# Substitutions in a nanobody directed at an Akkermansia thermonuclease family protein

Target, a thermonuclease family protein from Akkermansia (possibly a single domain): MAFAESIRGVVINVIDGDTVILLEKTPEQMRTHRIRLEGIDAPERGQDGYEGAKKYLEKLIWGETVTVRYTENDRYGRILGEIWHGKMFVNEEMVKEGWAWIYKNFWNLYT

Starting nanobody, numbered sequentially along the chain: DVQLQASGGGSVQAGGSLRLSCVASQNISNIFFMGWYRQVPGSQRERVALINDDYTYYAGSVEGRFTISRDNAKNSIYLQMNNLKPEDSAVYYCRAFSFGDYWGQGTQVTVSS

Modelled complex:
């Protein structure tokens, strides 16, 4: 099992309710990362709640410095991770507030 | 090298209005967002309003009362603050976030009842 990795950066864009762009600054360079919030699913473009979920995630973290914890990229090259803003677990907040849900397709494979 | 100069603060009675301005000393390329933050002594700086080419964000406590705008030709952003309340009293800082992270020196806003 690979060790979890961590990056810290500023959220420069919120794509939708489960995807953001993070700017990481190191002494050597700046890199943008596409982050998919692990374990949750938000409404897609054209579904009810798409704009609401996007806007709620913007309310939580747009322009804020966050820590992203992750072990892998998804099949689309995005970092699949947990977003933490201080002590707030952002992935969980999206579910608690009704803007996202636990990733259903994973459970379908086991039931 | 790039400096942001914030201005327009002052004292005003509750219900009043102020307009803050923030000008960059030179053009800033590849801006991801600009905005206004505020801070009272002893607290962390909080977001007030952000703007990019496509979208704006407002803190819930100011939505409907404050309006952020941007004038690219003048390298400036503005914050129109209407119906001011005592809880809006703070030092207001402008920010431009690009490959550099630029902050203004702040301008004091004081709202008395």
């Amino acid at each position: 099992m690979a060790f979890a990795e961590s990056i810290r950066g500023v959220v420069i864009n919120v794509i939708d309710g489960d995807t953001v762009i993070l700017l990481e600054k190191t002494p050597e360079q700046m890199r943008t990362h596409r982050i998919r919030l692990e374990g949750i699913d938000a409404p897609e473009r054209g579904q009810d709640g798409y704009e609401g979920a996007k806007k709620y995630l913007e309310k939580l973290i747009w322009g804020e410095t966050v820590t992203v914890r992750y072990t892998e990229n998804d099949r689309y090259g995005r970092i699949l991770g947990e977003i933490w803003h201080g002590k707030m677990f952002v992935n969980e907040e999206m579910v608690k507030e009704g803007w996202a849900w636990i990733y259903k397709n994973f459970w379908n494979l086991y039931t | 090298d790039v400096q942001l100069q914030a201005s327009g603060g002052g004292s005003v009675q509750a219900g009043g209005s102020l307009r803050l301005s923030c000008v960059a000393s030179q053009n800033i390329s590849n801006i991801f967002f600009m905005g206004w933050y505020r801070q009272v002594p002893g607290s962390q700086r909080e977001r007030v309003a952000l703007i990019n080419d496509d979208y704006t964000y407002y803190a819930g406590s100011v939505e409907g009362r404050f309006t952020i705008s941007r004038d690219n030709a003048k390298n400036s952003i503005y914050l129109q603050m209407n119906n001011l309340k005592p809880e809006d009293s703070a030092v207001y800082y402008c920010r431009a976030f690009s490959f550099g992270d630029y902050w203004g020196q702040g301008t004091q806003v004081t709202v008395s009842s």

All structures were computed, and every statement about binding is a prediction drawn from a modeled interface rather than a measurement.

## Candidate 1

Y55V in CDR2 and R95Y in CDR3 were together predicted to be strongly deleterious. In the starting nanobody, Y55 lay against target W62, and R95 hydrogen-bonded to the backbone of target G63. The candidate could not be placed reliably on the target, and the effects of the two substitutions could not be separated.

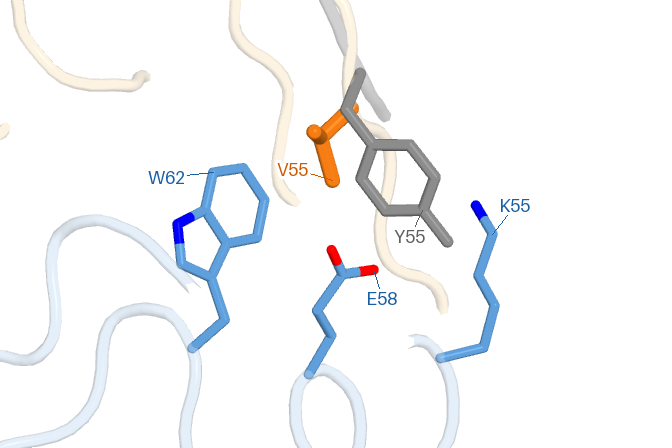
Y55V near target K55, E58 and W62, with the old side chain in gray, the new one in orange and target residues in blue. Each close-up shows one of several predicted models, with close polar atoms joined by dashes; the description keeps to bonds found in a majority of the models.

## Candidate 2

Combining L50P in CDR2 with G100S in CDR3 was predicted to diminish binding. L50 had rested on target W62, whereas G100 had no persistent contact. No dependable complex emerged. Proline lacks a backbone NH and may have distorted the strand leading into CDR2, although G100S could also have contributed.

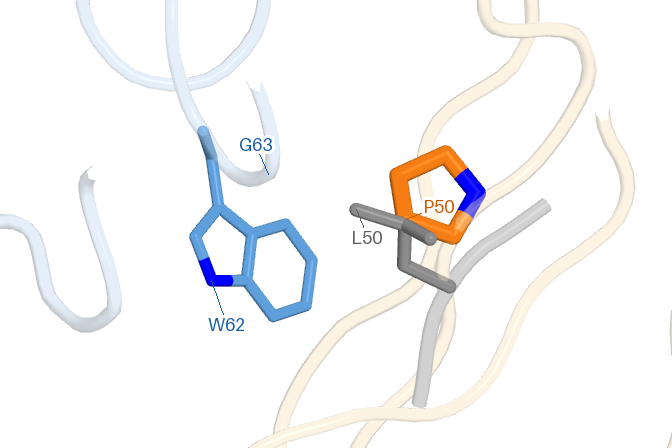
L50P beside target W62 and G63.

## Candidate 3

F32Y in CDR1, L50F and G100V were jointly predicted to diminish binding sharply. F32 had made hydrophobic contact with target I12 and L23, and L50 with W62. Each substitution added bulk, so crowding was plausible, but the binding geometry was too uncertain to locate a clash.

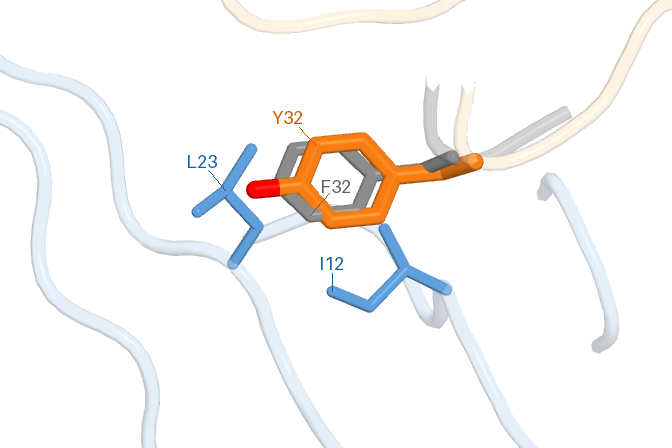
F32Y with target I12 and L23.

## Candidate 4

The pairing of L50F with D101G in CDR3 was predicted to be strongly deleterious. D101 had only grazed target K25. As in candidate 3, the modeled position was unreliable, and the shared L50F suggested that a phenyl ring fitted poorly beside target W62. The starting nanobody remained the parent sequence.

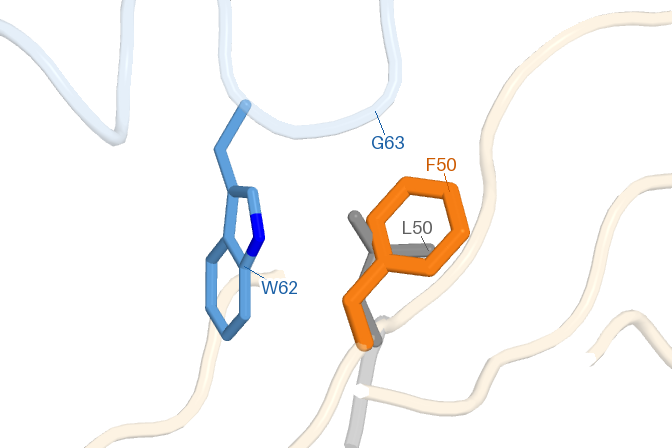
L50F next to target W62 and G63.

## Candidate 5

S98A in CDR3 was predicted to be neutral. The serine had been in marginal contact with target L23, while the alanine formed a hydrogen bond to target K25 through its backbone. The hydroxyl thus appeared dispensable, but the new bond brought no evident advantage, and the substitution was not kept.

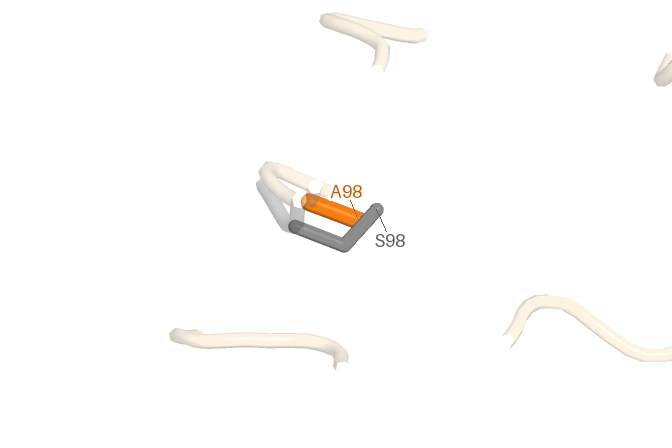
S98A, with no target residue close enough to be drawn.

## Candidate 6

F97K in CDR3 was predicted to boost binding. The phenylalanine had covered target V10, I12 and L23; the lysine retained V10 and I12, presumably through its aliphatic stem. Binder F33 gained contact with target W62, and the backbone of binder T56 bonded to target K55. Target L23 lost binder F32 as a partner but acquired F99.

A slimmer, more flexible side chain may have let the neighboring loops settle more favorably. This candidate became the parent sequence.

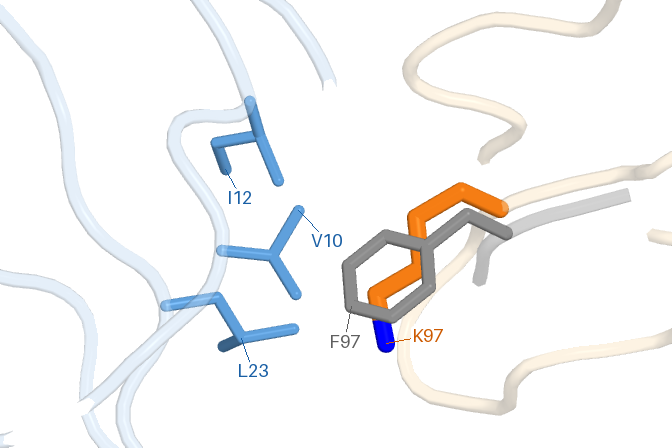
F97K among target V10, I12 and L23.

## Candidate 7

R95K together with K97D was predicted to be highly deleterious. In the parent sequence, R95 bonded to the backbone of target G63, and K97 lay across target V10 and I12. No credible complex was obtained. Lysine lacks arginine's reach and hydrogen-bonding geometry, and aspartate brings a charge close to hydrophobic residues without a long stem, so either could have been responsible.

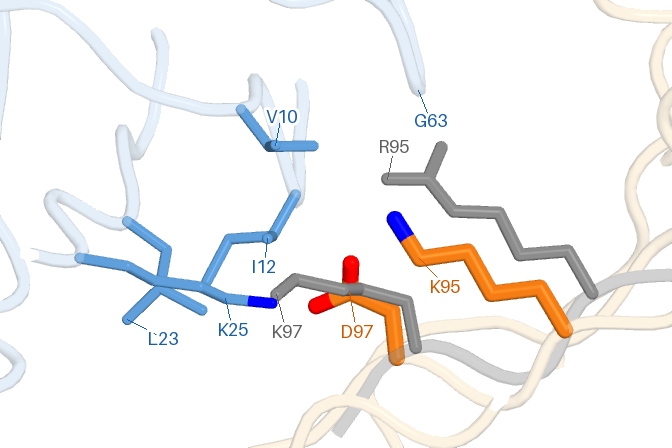
K97D and R95K with target V10, I12, L23, K25 and G63.

## Candidate 8

On its own, F32Y was predicted to diminish binding. Both rings contacted target I12, and the added hydroxyl gained no hydrogen bond to the target. The contacts did not explain the decline, and the parent sequence kept F32.

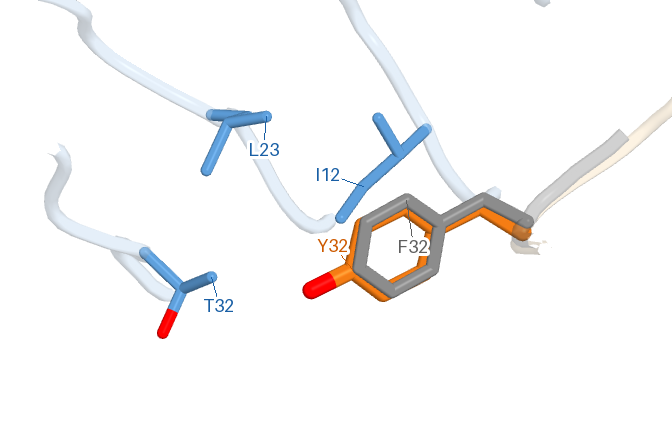
F32Y near target I12, L23 and T32.

## Candidate 9

L50P alone was predicted to be strongly deleterious. Without the leucine that had rested on target W62, the nanobody had no well-defined placement. Proline at this position was therefore sufficient to disrupt the modeled complex, probably by altering the backbone as well as removing hydrophobic surface.

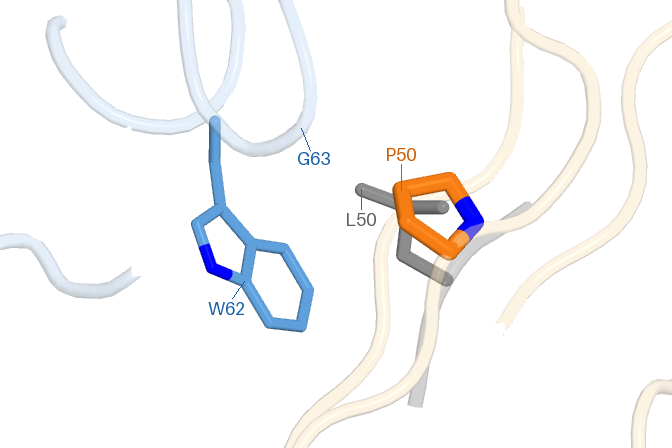
The single substitution L50P beside target W62 and G63.

## Candidate 10

D53E in CDR2 was predicted to be deleterious. Neither residue made lasting contact with the target, and the charge was unchanged. An effect on the CDR2 turn was conceivable, but the contacts offered no explanation.

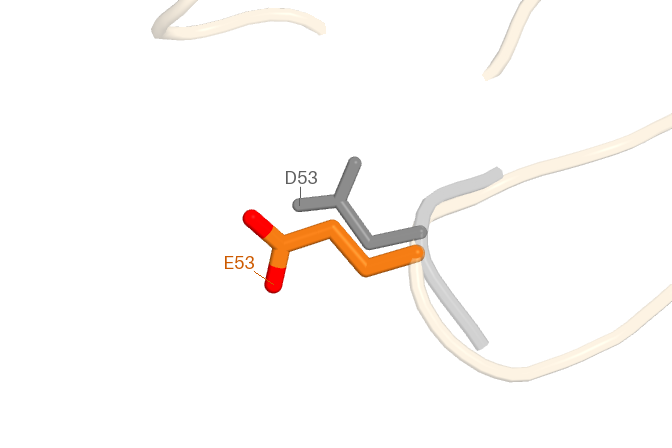
D53E, with no target residue near enough to be shown.

## Candidate 11

F32W, L50F and the CDR2 substitution Y57F were together predicted to diminish binding greatly. F32 had contacted target I12, L50 had contacted W62, and Y57 had spanned K59 and W62. Like the earlier candidates containing L50F, this one could not be positioned with confidence. The recurrence cast further suspicion on that substitution without isolating it.

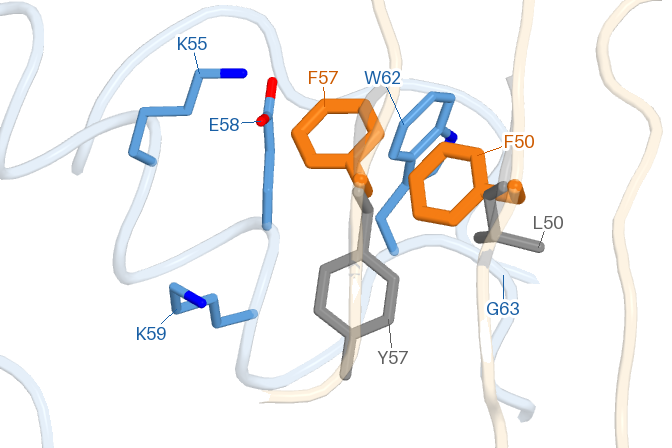
Y57F and L50F, laid onto the earlier design's pose, with target K55, E58, K59, W62 and G63.

## Candidate 12

F32Y combined with Y55S was predicted to be strongly beneficial. Residue 32 stayed on target I12. Binder Y55 had leaned against target K54 and W62, whereas S55 hydrogen-bonded to K54 and E58 on the target helix and still touched W62. Binder N52 gained a hydrogen bond to target N13, while framework Y37 lost its bond to the backbone of target G63.

Because F32Y alone had been unfavorable in the same parent sequence, the gain probably arose from Y55S, alone or in concert with Y32. A small hydroxyl-bearing residue seemed to suit the charged helix better than a bulky ring. Both substitutions were carried forward.

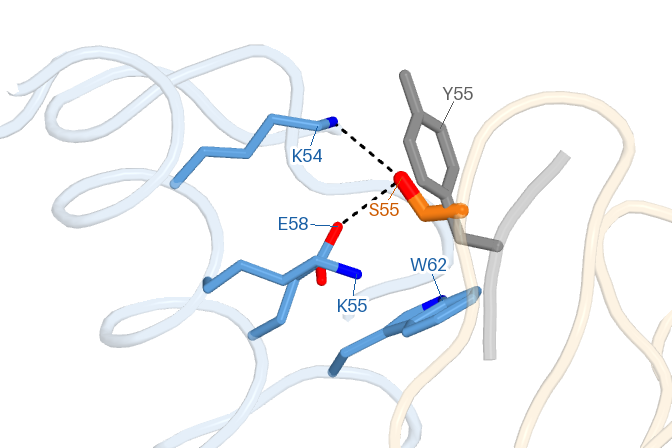
Y55S with target K54, K55, E58 and W62.

## Candidate 13

The combination of I31F in CDR1, T56D in CDR2 and F99N in CDR3 was predicted to boost binding. Residue 31 had no consistent target contact before or after. D56 preserved the backbone hydrogen bond to target K55 and added a salt bridge to the same lysine. N99 kept contact with target M30 but gave up L23. Binder F33 also lost target V10, and S55 lost its bond to target K54.

The new charge pair was a plausible source of the gain, although no substitution was tested separately. All three entered the parent sequence.

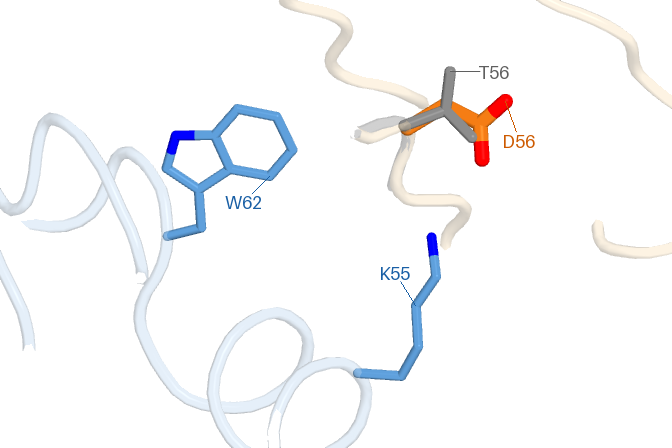
T56D beside target K55 and W62.

## Candidate 14

S55V with D56E was predicted to be deleterious. Valine still touched target W62 but could not hydrogen-bond to E58. Glutamate kept the backbone bond to target K55 but not the salt bridge, suggesting that side-chain length mattered as well as charge. Binder F33 regained target V10, but binder N52 lost its bond to target N13, and a salt bridge from binder D54 to target K54 disappeared.

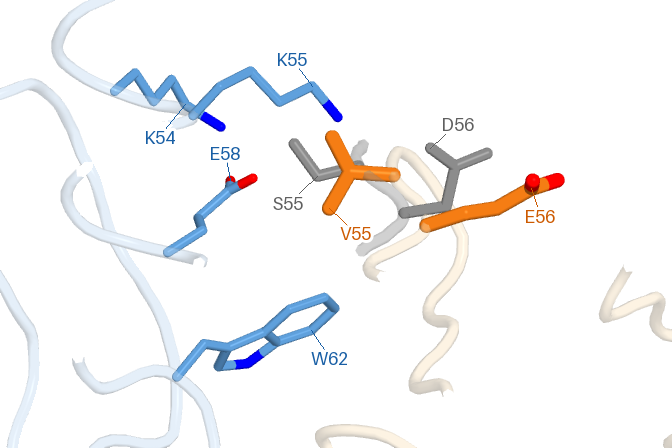
S55V and D56E facing target K54, K55, E58 and W62.

## Candidate 15

Three CDR2 substitutions, L50N, N52Y and S55G, were predicted to diminish binding severely. All three original residues had bordered target W62, with N52 also bonding to target N13 and S55 to E58. The candidate yielded no trustworthy pose. Replacing a hydrophobic residue and both polar partners at once may have dismantled the site that held the tryptophan.

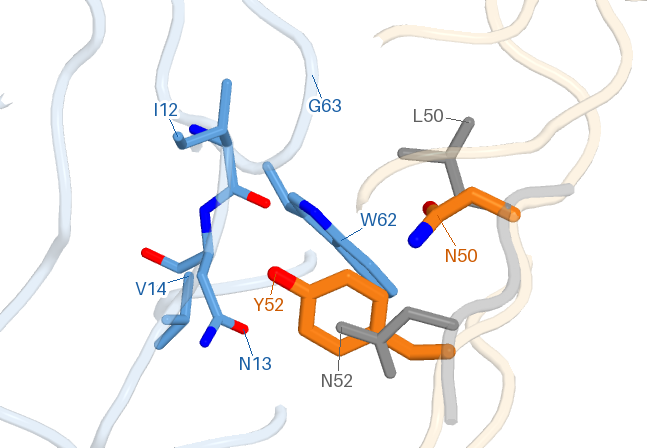
N52Y and L50N, laid onto the earlier design's pose, with target I12, N13, V14, W62 and G63.

## Candidate 16

The single substitution Y57Q was predicted to be strongly deleterious. Tyrosine had lain against both K59 and W62 of the target, but glutamine reached only W62. Framework R47 lost its hydrogen bond to the backbone of target E58, and binder N52 lost its bond to target N13. The broad ring therefore appeared to brace the surrounding interface in a way that a flexible amide could not.

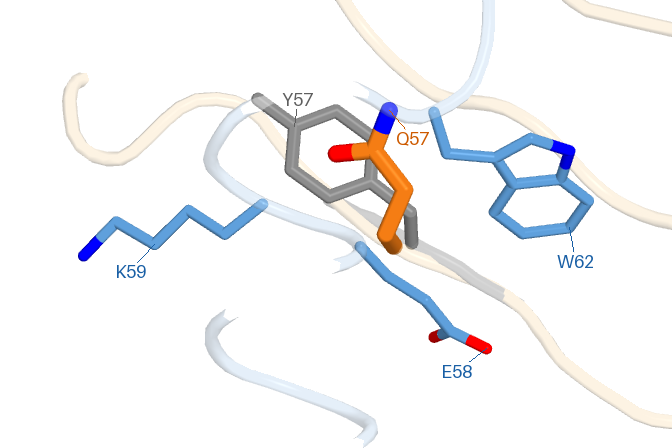
Y57Q with target E58, K59 and W62.

## Candidate 17

S55Y, D56T and K97L were jointly predicted to diminish binding markedly. Y55 returned to target K54 and W62 without the hydrogen bond to E58. T56 lost its bonds to target K55 and only brushed W62, and residue 97 moved from target V10 to I12.

Binder F33 regained target V10, and Y37 its bond to G63. However, the binder-to-target pairs N52–N13, D54–K54 and N99–M30 were lost. The recovered contacts apparently did not compensate for the weakened polar network around CDR2.

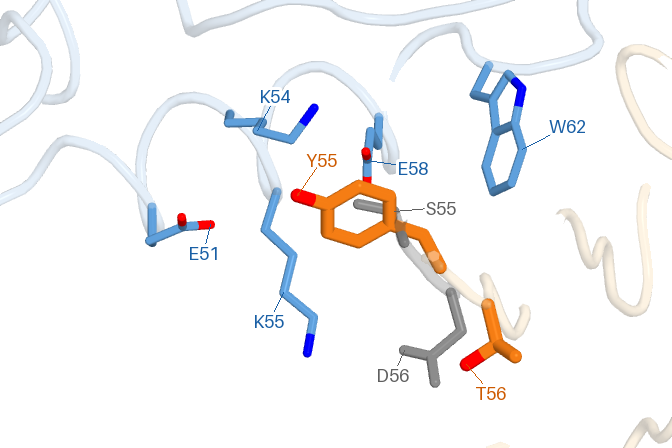
S55Y and D56T near target E51, K54, K55, E58 and W62.

## Candidate 18

Y32F, S55M and N99Y together were predicted to be deleterious. F32 remained on target I12, and Y99 touched target L23 as well as M30. M55 lay against target E58 and W62 but made no hydrogen bond. Binder F33 and Y37 again recovered target V10 and G63, while binder N52 and D54 lost their links to target N13 and K54. As in candidates 14 and 17, additional nonpolar contact seemed a poor exchange for these polar bonds.

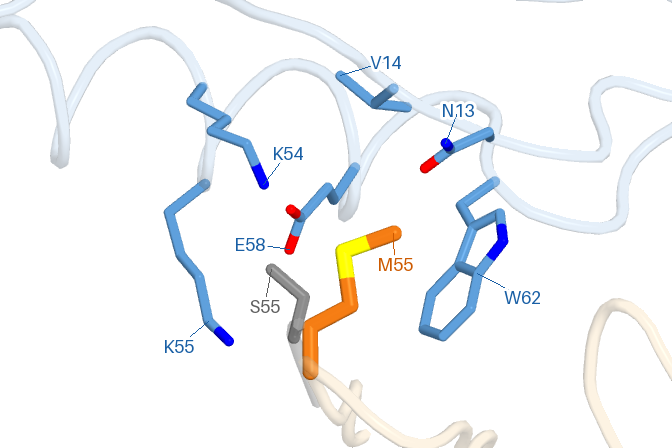
S55M with target N13, V14, K54, K55, E58 and W62.

## Candidate 19

Y32I, L50I and N99K were collectively predicted to be strongly deleterious. The new residues kept their respective target partners, I12, W62 and M30, and binder K97 gained target I12. However, binder F33 lost contact with target W62, and N52 no longer bonded to target N13. The β-branched isoleucines may have altered the fit around the tryptophan, but no single cause could be assigned.

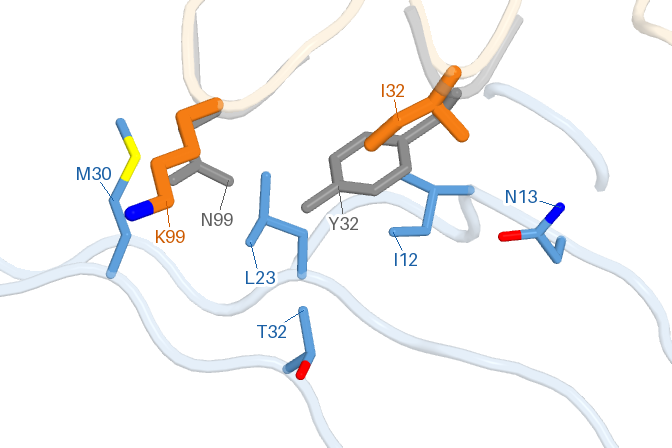
Y32I and N99K with target I12, N13, L23, M30 and T32.

## Final design and preferences of the target

Candidate 13 was the best design overall. It carried I31F, F32Y, Y55S, T56D, F97K and F99N, had a confidently modeled interface, and was predicted to bind far better than the starting nanobody.

Final sequence: DVQLQASGGGSVQAGGSLRLSCVASQNISNFYFMGWYRQVPGSQRERVALINDDSDYYAGSVEGRFTISRDNAKNSIYLQMNNLKPEDSAVYYCRAKSNGDYWGQGTQVTVSS

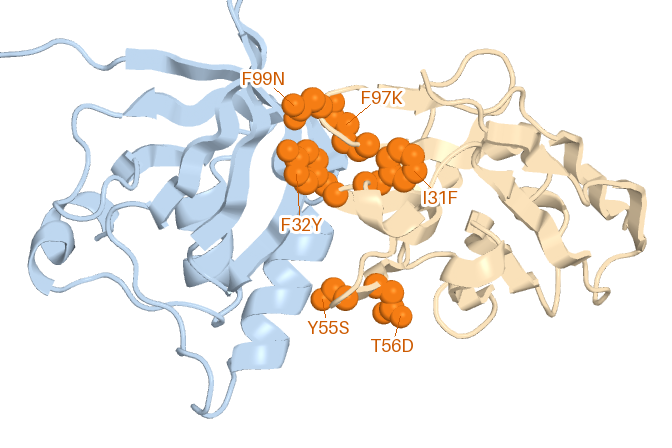
The final complex, with the target in pale blue, the binder in pale orange and the side chains that differ from the start as orange spheres.

The predictions favored a binder that enclosed target W62, a loop residue, with F33, L50, N52, S55 and Y57. Leucine at position 50 and an aromatic ring at 57 appeared especially important. Nearby, binder R47 engaged target E64 and the backbone of E58, K59 and W62, while R95 bonded to the backbone of G63. R47 was never varied, and R95 only in combinations.

Along the target helix, the predictions favored short polar or acidic side chains: binder D54 for target K54, S55 for E58, and D56 for K55. The bond from binder N52 to target N13 also accompanied the best designs. On the target strands, binder Y32 and F33 covered I12, N99 met M30, and lysine was preferred to phenylalanine at position 97, beside V10.

The predictions argued against proline at binder position 50, glutamine at 57 and glutamate at 53. With less certainty, because the evidence came from combinations, they also disfavored phenylalanine at 50, hydrophobic residues at 55, and replacement of R95 or D56.